Nanobody designs against a DUF4440 domain-containing protein from Pseudomonadota

Target, DUF4440 domain-containing protein (possibly one domain of a longer protein): MRAIDPLAVHLETLERELLAPSVRKSPRVDQLLAEDFMEFGRSGRVFSKTDIVVALRDEASVAMTATDFRLRMLAPDVALLTYRSCRQTEPALHALRSSIWRREGGQWRLAFHQGTPTLA

Starting nanobody, numbered sequentially from 1 like the target: QVQLQESGGGLVQAGGSLRLSCAASGRISSVDLMGWFRQAPGKEREFVATINWSDGSTYYTDSVKGRFTISRDNAKNTVYLQMNSLKPDDTAVYYCAARVYRRSGGWYILLRSYWGQGTQVTVSS

Here is the predicted structure of the unmutated complex.
């Protein structure tokens, strides 16, 4: 009878914040990313927290949507969240995404992200 | 298949209290989580609180801990948000939400989200 943890809504909401153009250009990004954050980009480049913060400041403001959320607790303080994103450009760009969220001192922060381009 | 209707919003002075209600109808036996979100003008919709429909466990966003309490009345299929010590920053449209998940191994797969129409809460200084 272990039902889904209400935490699931919180983690999904944090992920959606990071997709919002207004948040992506704000100091909120620094609060949501772990200090050791790492991302594997589409080109195979590894991005640090600093690299991502800089890249987001110059990013075009494009709406992104997220669907097909799945959550798996890997440990009490570690969550794997996966979903499909759609960057609403022409043509629209779809990606499958994975995120590892880690609880640090009572706060959940994103420790790892990878986006994999996919078809609609 | 699930309908949600919020009520209880209004105008209140800072420091005051309000109680929001969300009446659920339809096939509510499938709902796993219910909760509240809010959206202030010009901001993204943000999570406020959730309650697990079956075991009553809760989770709150940090800015409302200690001031807001989410609860459920099983007989009325209603979720409440008791909001105390209200601040002007709590001004927003409050939306009730319901979530349906499927379990597959260790995964929780979000299948459906249902939303109410929203109720305005305005906190004057």
């Amino acid at each position: 009878m272990r039902a889904i943890d209400p935490l699931a809504v919180h983690l999904e909401t944090l992920e959606r914040e990071l997709l919002a153009p207004s948040v992506r250009k704000s100091p909120r990004v620094d609060q949501l990313l772990a200090e050791d954050f790492m991302e594997f980009g589409r080109s195979g480049r590894v991005f640090s927290k600093t690299d991502i913060v800089v890249a987001l400041r110059d990013e075009a403001s494009v709406a992104m949507t997220a669907t097909d959320f799945r959550l798996r607790m890997l440990a009490p303080d570690v969550a794997l969240l996966t979903y499909r994103s759609c960057r609403q450009t022409e043509p629209a760009l779809h990606a499958l995404r994975s995120s590892i969220w880690r609880r640090e001192g009572g706060q959940w922060r994103l420790a790892f992200h990878q986006g994999t381009p996919t078809l609609a | 298949q699930v309908q949600l209707q919020e009520s209880g919003g209004g105008l209140v002075q800072a420091g005051g209290s309000l109680r929001l209600s969300c009446a659920a109808s339809g096939r509510i036996s499938s709902v796993d989580l219910m909760g509240w979100f809010r959206q202030a003008p010009g901001k993204e919709r943000e999570f406020v609180a959730t309650i697990n429909w079956s075991d009553g466990s809760t989770y709150y966003t940090d800015s409302v801990k200690g001031r807001f309490t989410i609860s459920r009345d099983n007989a009325k299929n209603t979720v409440y948000l008791q909001m105390n010590s209200l601040k002007p920053d709590d001004t927003a449209v409050y939306y009730c939400a319901a979530r349906v998940y499927r379990r597959s191994g260790g995964w929780y797969i979000l299948l459906r989200s249902y939303w109410g129409q929203g109720t305005q809460v305005t906190v004057s200084s």

No binding was measured for any design here; the structures and the outcomes are all computed predictions.

1. What was modeled first was D32L together with I109Y, and the pair appeared to impair binding badly compared with the starting nanobody, which stayed the current lead. In the lead, D32 sat in CDR1 and made only slight contact with the target's I4, while I109, in CDR3, lay against the target's R70 on a strand. With both substitutions in place, the model no longer gave a binding pose it could trust, so there were no new contacts to compare. The large drop therefore could not be traced to either position. Tyrosine is bulkier than isoleucine and may have fitted poorly beside R70, but that is only an inference, and D32L was never separated from it.

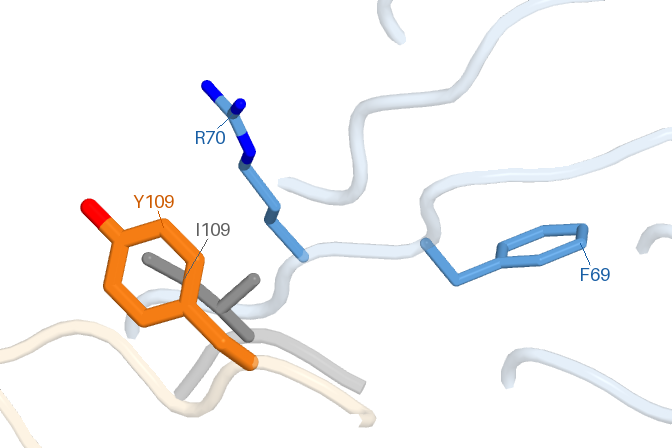
Close-up of I109Y, with the old side chain in gray, the new one in orange and the target's F69 and R70 in blue. Only one of the repeated predictions is pictured each time, with dashes for its possible hydrogen bonds; only those that persist from model to model count as bonds in the text.

2. Per the model, L33D probably impaired recognition of the target severely, and the starting nanobody remained the current lead. L33 is a CDR1 residue, and in the lead its side chain was in contact with the target's I4, in a loop, and P6, at the start of a helix. Both of those neighbors are nonpolar. Aspartate is shorter than leucine and carries a negative charge, and the variant had no reliable predicted pose. The likely reason is that a charged side chain is a poor replacement for a greasy one against I4 and P6.

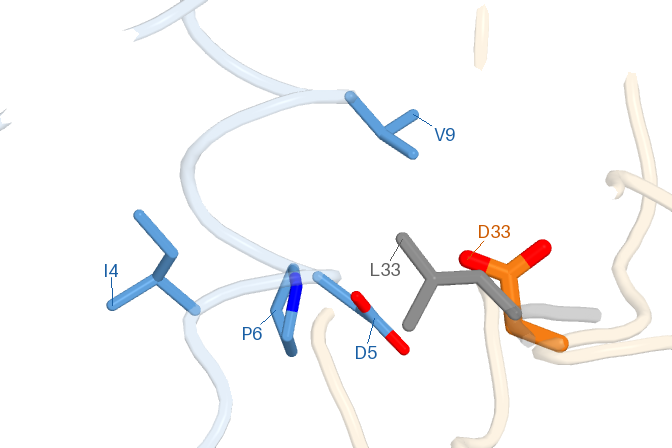
Close-up of L33D, with the target's I4, D5, P6 and V9.

3. Carrying L33D and Y108W, the binder was predicted to bind far worse than the current lead, still the starting nanobody. L33 had the same role as before, touching the target's I4 and P6. Y108, in CDR3, also rested on I4, and its backbone was hydrogen-bonded to the backbone of the target's L71. Again no dependable pose came out, so the fate of these contacts is unknown. L33D had already given a large loss alone, which probably accounts for much of this result. The pair said little about Y108W itself.

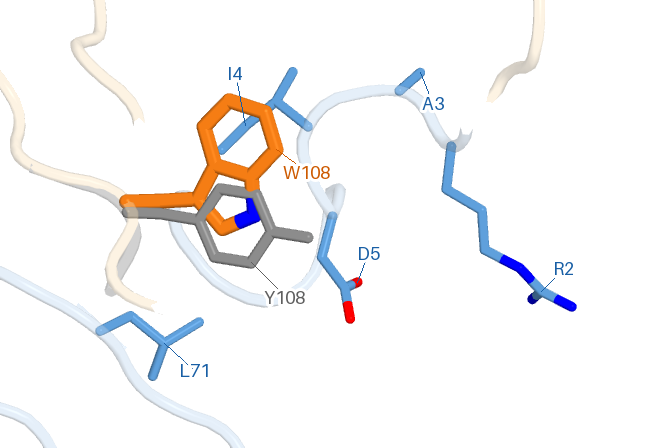
Close-up of Y108W, with the target's R2, A3, I4, D5 and L71.

4. According to the prediction, Y59S made the binder worse at holding the target, so the current lead did not change. Y59, in CDR2, had its ring against three residues of one target helix: P6, L7 and H10. S59 kept contact with P6 alone. Away from the substitution, the binder's L110 also lost its side-chain contact with the target's F69. Serine is small and has no ring, so the design probably suffered from the loss of contact surface over L7 and H10.

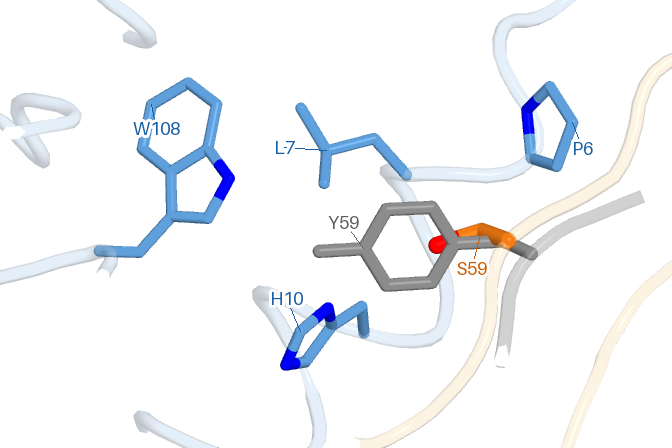
Close-up of Y59S, with the target's P6, L7 and H10 and the binder's own W108 position nearby.

5. Y101F was expected to weaken binding, and the starting nanobody was kept as the current lead. Y101 is in CDR3 and was in contact with the target's I4. F101 touched the same residue, and no other change in contacts stood out. The two side chains differ only by the tyrosine's hydroxyl group, which made no hydrogen bond to the target in the lead. The contacts therefore do not explain the loss, though they do show that keeping an aromatic ring on I4 was not enough to preserve the predicted binding.

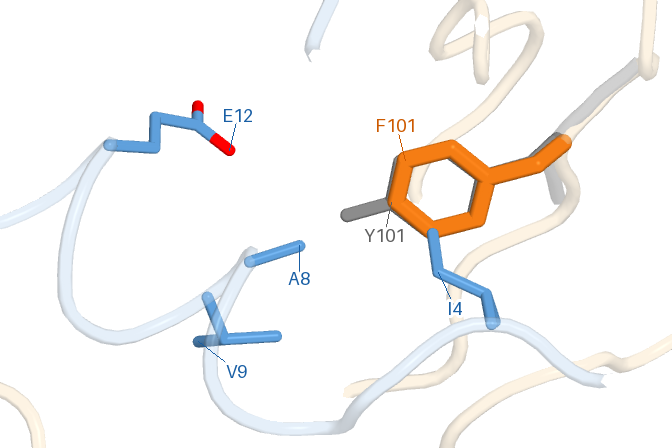
Close-up of Y101F, with the target's I4, A8, V9 and E12.

6. What was modeled next was Y108W alone, and it appeared to enhance binding to the target relative to the starting nanobody. It was carried forward, and the starting nanobody with Y108W became the current lead. Y108 had rested on the target's I4. W108 covered I4 and reached the neighboring A3 as well, while the backbone pairing with the target's L71 was kept. Tryptophan offers a larger aromatic surface than tyrosine, which probably suits this small nonpolar patch. The result also indicates that Y108W was not what spoiled the earlier pair with L33D.

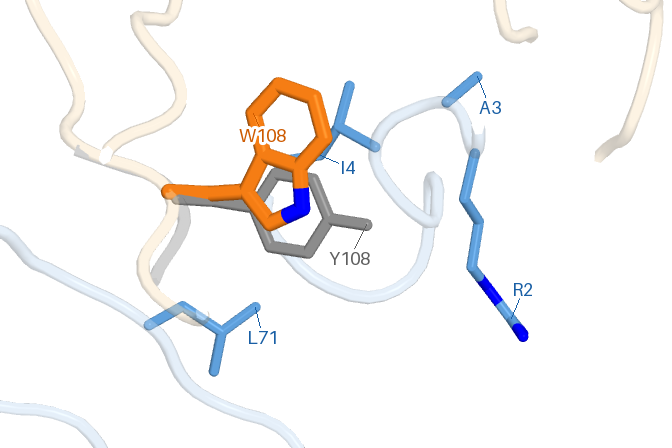
Close-up of Y108W, with the target's R2, A3, I4 and L71.

7. Per the model, G105N probably left recognition of the target intact, with a result about level with the current lead, which was retained. G105 lies in CDR3, and in that lead it had no lasting contact with the target. N105 had none either. A polar side chain that points at nothing on the target would be expected to change little, and the prediction agreed. The substitution was not carried forward.

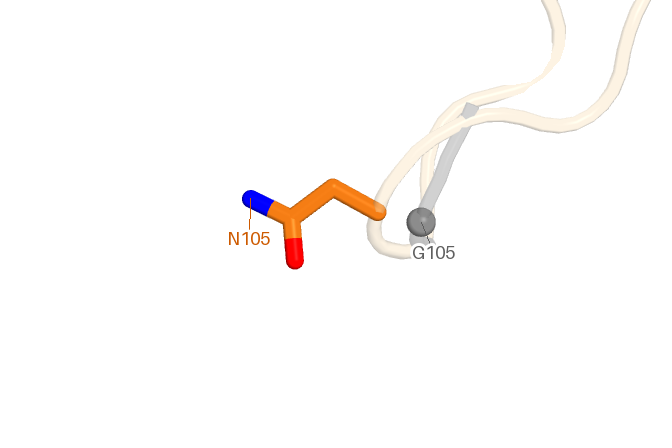
Close-up of G105N, with no target residue near enough to be drawn.

8. Carrying V31I and R103Y, the binder was predicted to bind far worse than the current lead, which still differed from the start only by Y108W. V31, in CDR1, had no lasting contact with the target. R103, in CDR3, just grazed the target's M1 and R2. Neither residue was doing much at the interface, yet the variant had no trustworthy pose. The contacts do not explain so large a loss, and because the substitutions were made together, neither can be blamed.

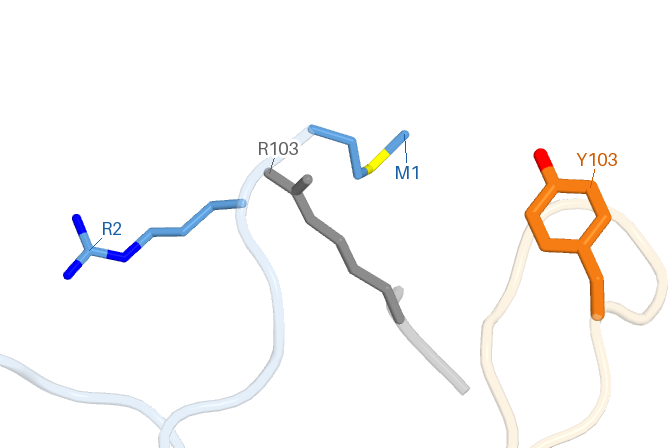
Close-up of R103Y laid onto the earlier design's pose, with the target's M1 and R2.

9. According to the prediction, I109N made the binder no better or worse at holding the target, and the current lead stayed in place. I109 in CDR3 lay against the target's R70. N109 kept that contact and added a hydrogen bond to R70. Asparagine is polar where isoleucine is greasy, so the new hydrogen bond may simply have made up for the nonpolar contact that was given up. The substitution was not carried forward.

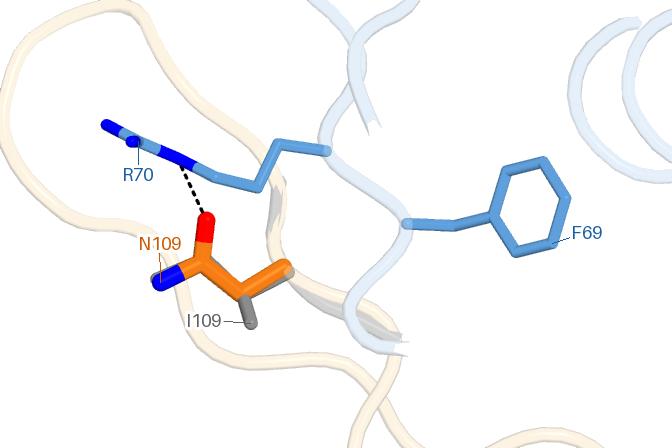
Close-up of I109N, with the target's F69 and R70.

10. Y59W with W108K was expected to weaken binding severely relative to the current lead, which was kept. At position 59 in CDR2, the tyrosine had touched the target's P6, L7 and H10 and hydrogen-bonded to the binder's own W108. W59 held the same three target residues and also leaned on position 108 in the lead's comparison. In CDR3, W108 had covered the target's A3 and I4; K108 stayed on I4, lost A3 and came close to R2, while its backbone bond to L71 survived. Elsewhere, the binder's N52 gained contact with P6, and F37 lost contact with T13. Lysine and R2 are both positively charged, so repulsion there is a plausible cause, though the pair does not separate the two substitutions.

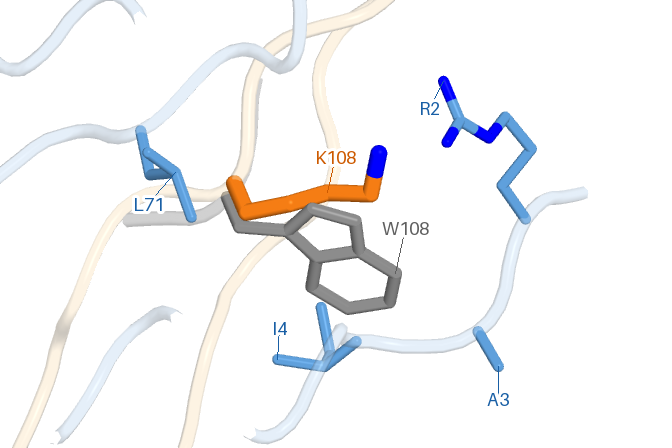
Close-up of W108K, with the target's R2, A3, I4 and L71.

11. What was modeled here was R103Y together with S113E, and the pair appeared to enhance binding to the target compared with the current lead. Both were carried forward, giving a new lead with Y108W, R103Y and S113E. In CDR3, R103 had only brushed the target's M1 and R2, whereas Y103 lay against R2 and hydrogen-bonded to it. S113, also in CDR3, had made no lasting contact; E113 formed a salt bridge with the target's R16. The binder's Y101 gained contact with E12, and W108 with R2. The opposite charges of E113 and R16 probably helped, but how the gain divides between the two substitutions is unknown. R103Y had earlier been part of a failed pair with V31I, so it was evidently not ruinous in every setting.

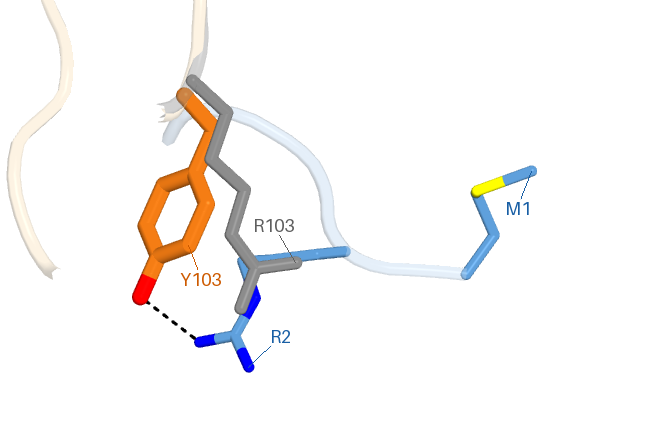
Close-up of R103Y, with the target's M1 and R2.

12. Per the model, Y101H and I109E together probably impaired recognition of the target severely, and the current lead was unchanged. By this stage Y101 was doing more than at the start: it touched the target's I4, A8 and E12 and hydrogen-bonded to E12. I109 still lay against R70. The variant gave no pose that could be relied on. On charge alone, a glutamate might have been expected to suit the positive R70, so the contacts leave the loss unexplained, and the two substitutions cannot be told apart.

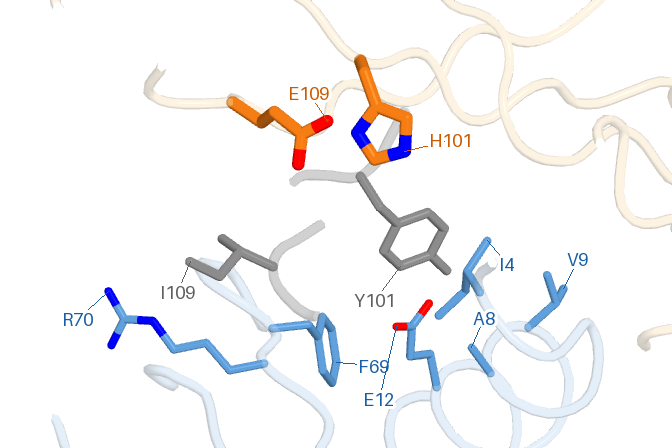
Close-up of Y101H and I109E laid onto the earlier design's pose, with the target's I4, A8, V9, E12, F69 and R70.

13. Carrying Y101S, the binder was predicted to bind far worse than the current lead, which was kept. Y101 had covered the target's I4, A8 and E12 and hydrogen-bonded to E12. S101 only grazed I4, and the rest was gone. Nearby, the binder's D32 lost its contact with I4, and E113 came close to the target's E12, which has the same negative charge. The binder's R99 did move away from the similarly charged R16, but this did not rescue the design. Serine is probably too small to replace the tyrosine's contact surface.

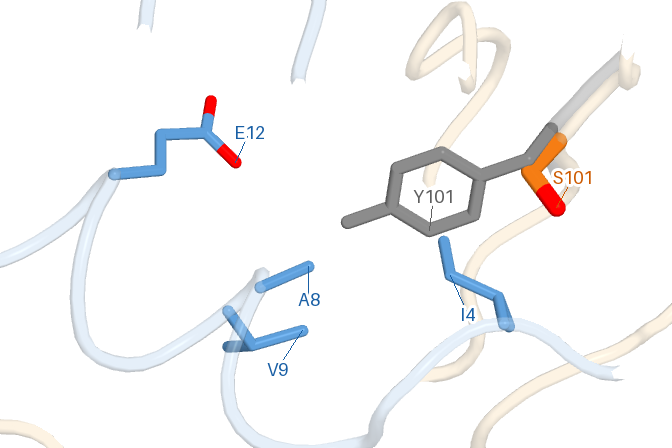
Close-up of Y101S, with the target's I4, A8, V9 and E12.

14. According to the prediction, G105P and W108G together made the binder far worse at holding the target, so the current lead stood. Both positions are in CDR3. In this lead, the backbone of G105 hydrogen-bonded to the target's R72, and W108 covered R2, A3 and I4 while its backbone paired with L71. The variant had no dependable pose. Glycine has no side chain to take over the tryptophan's broad contact, which probably contributed, but the share due to G105P is unknown.

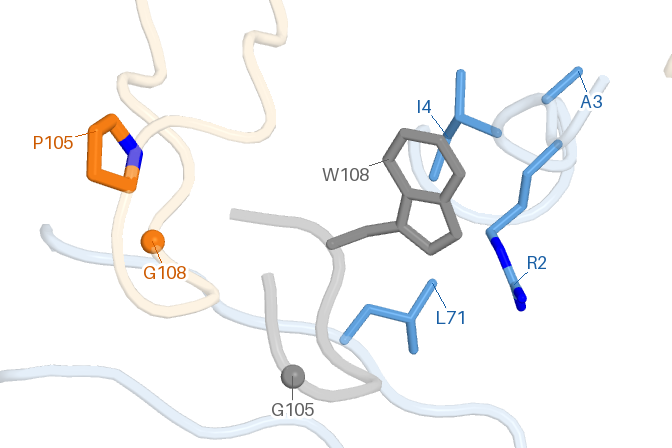
Close-up of W108G and G105P laid onto the earlier design's pose, with the target's R2, A3, I4 and L71.

15. Y59H with G105R was expected to leave binding about as it was, and the current lead was retained. H59 kept the tyrosine's contacts with the target's P6, L7 and H10 and added a hydrogen bond to H10. At position 105, the backbone hydrogen bond to the target's R72 was lost, and R105 only skimmed that residue. The gain at one position may have offset the loss at the other, though the pair cannot show this directly.

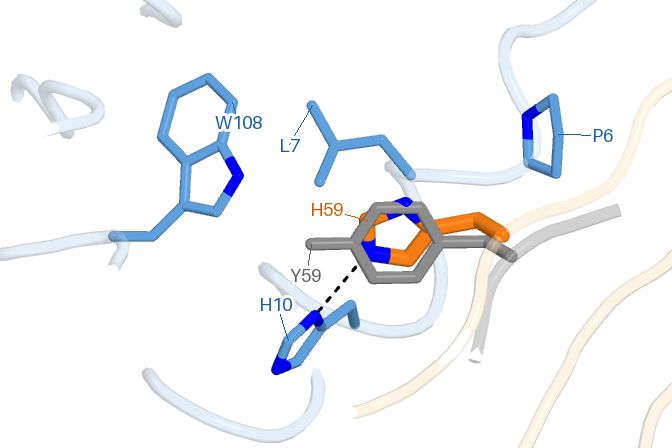
Close-up of Y59H, with the target's P6, L7 and H10 and the binder's own W108.

The overall best design was therefore the starting nanobody with R103Y, Y108W and S113E, predicted to bind far better than the start, with a confident modeled interface.

Final nanobody: QVQLQESGGGLVQAGGSLRLSCAASGRISSVDLMGWFRQAPGKEREFVATINWSDGSTYYTDSVKGRFTISRDNAKNTVYLQMNSLKPDDTAVYYCAARVYRYSGGWWILLREYWGQGTQVTVSS

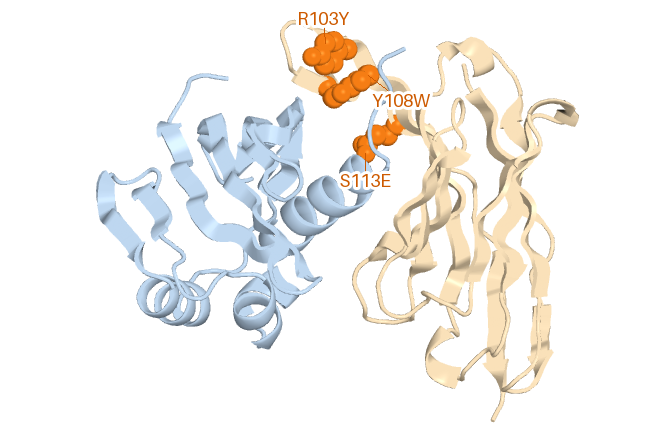
The whole final complex, with the target in pale blue, the binder in pale orange and the side chains that differ from the start as orange spheres.

Taken together, the predictions favor a binder that covers the target's nonpolar patch around A3, I4 and P6 with greasy and aromatic side chains. Position 33 should stay nonpolar, since aspartate there was predicted to be very costly. Position 108 favors tryptophan over tyrosine; lysine and glycine both appeared in much weaker designs, though each came with a second substitution. Position 101 favors tyrosine: phenylalanine was worse and serine far worse, while histidine was tried only in a failed pair. Position 59 needs a side chain that can span P6, L7 and H10. Serine fell short, and histidine seemed tolerable in a pair.

Around this core, the predictions favor matching the target's charges. Tyrosine at 103 beside R2 and glutamate at 113 facing R16 improved the design together, with their separate shares unresolved. Position 105 accepted asparagine, and arginine in a pair, so its side chain seems to matter little, but proline remains suspect. Position 109 accepted asparagine beside R70, while tyrosine and glutamate appeared only in failed pairs. W107, which covers R70, L71, R72, L80 and T82 in the final model, was never varied; its broad contact is a reason to keep it, not a tested result. The main things to avoid are a charge against I4 and P6, a small side chain in place of Y59 or Y101, and a positive charge near R2.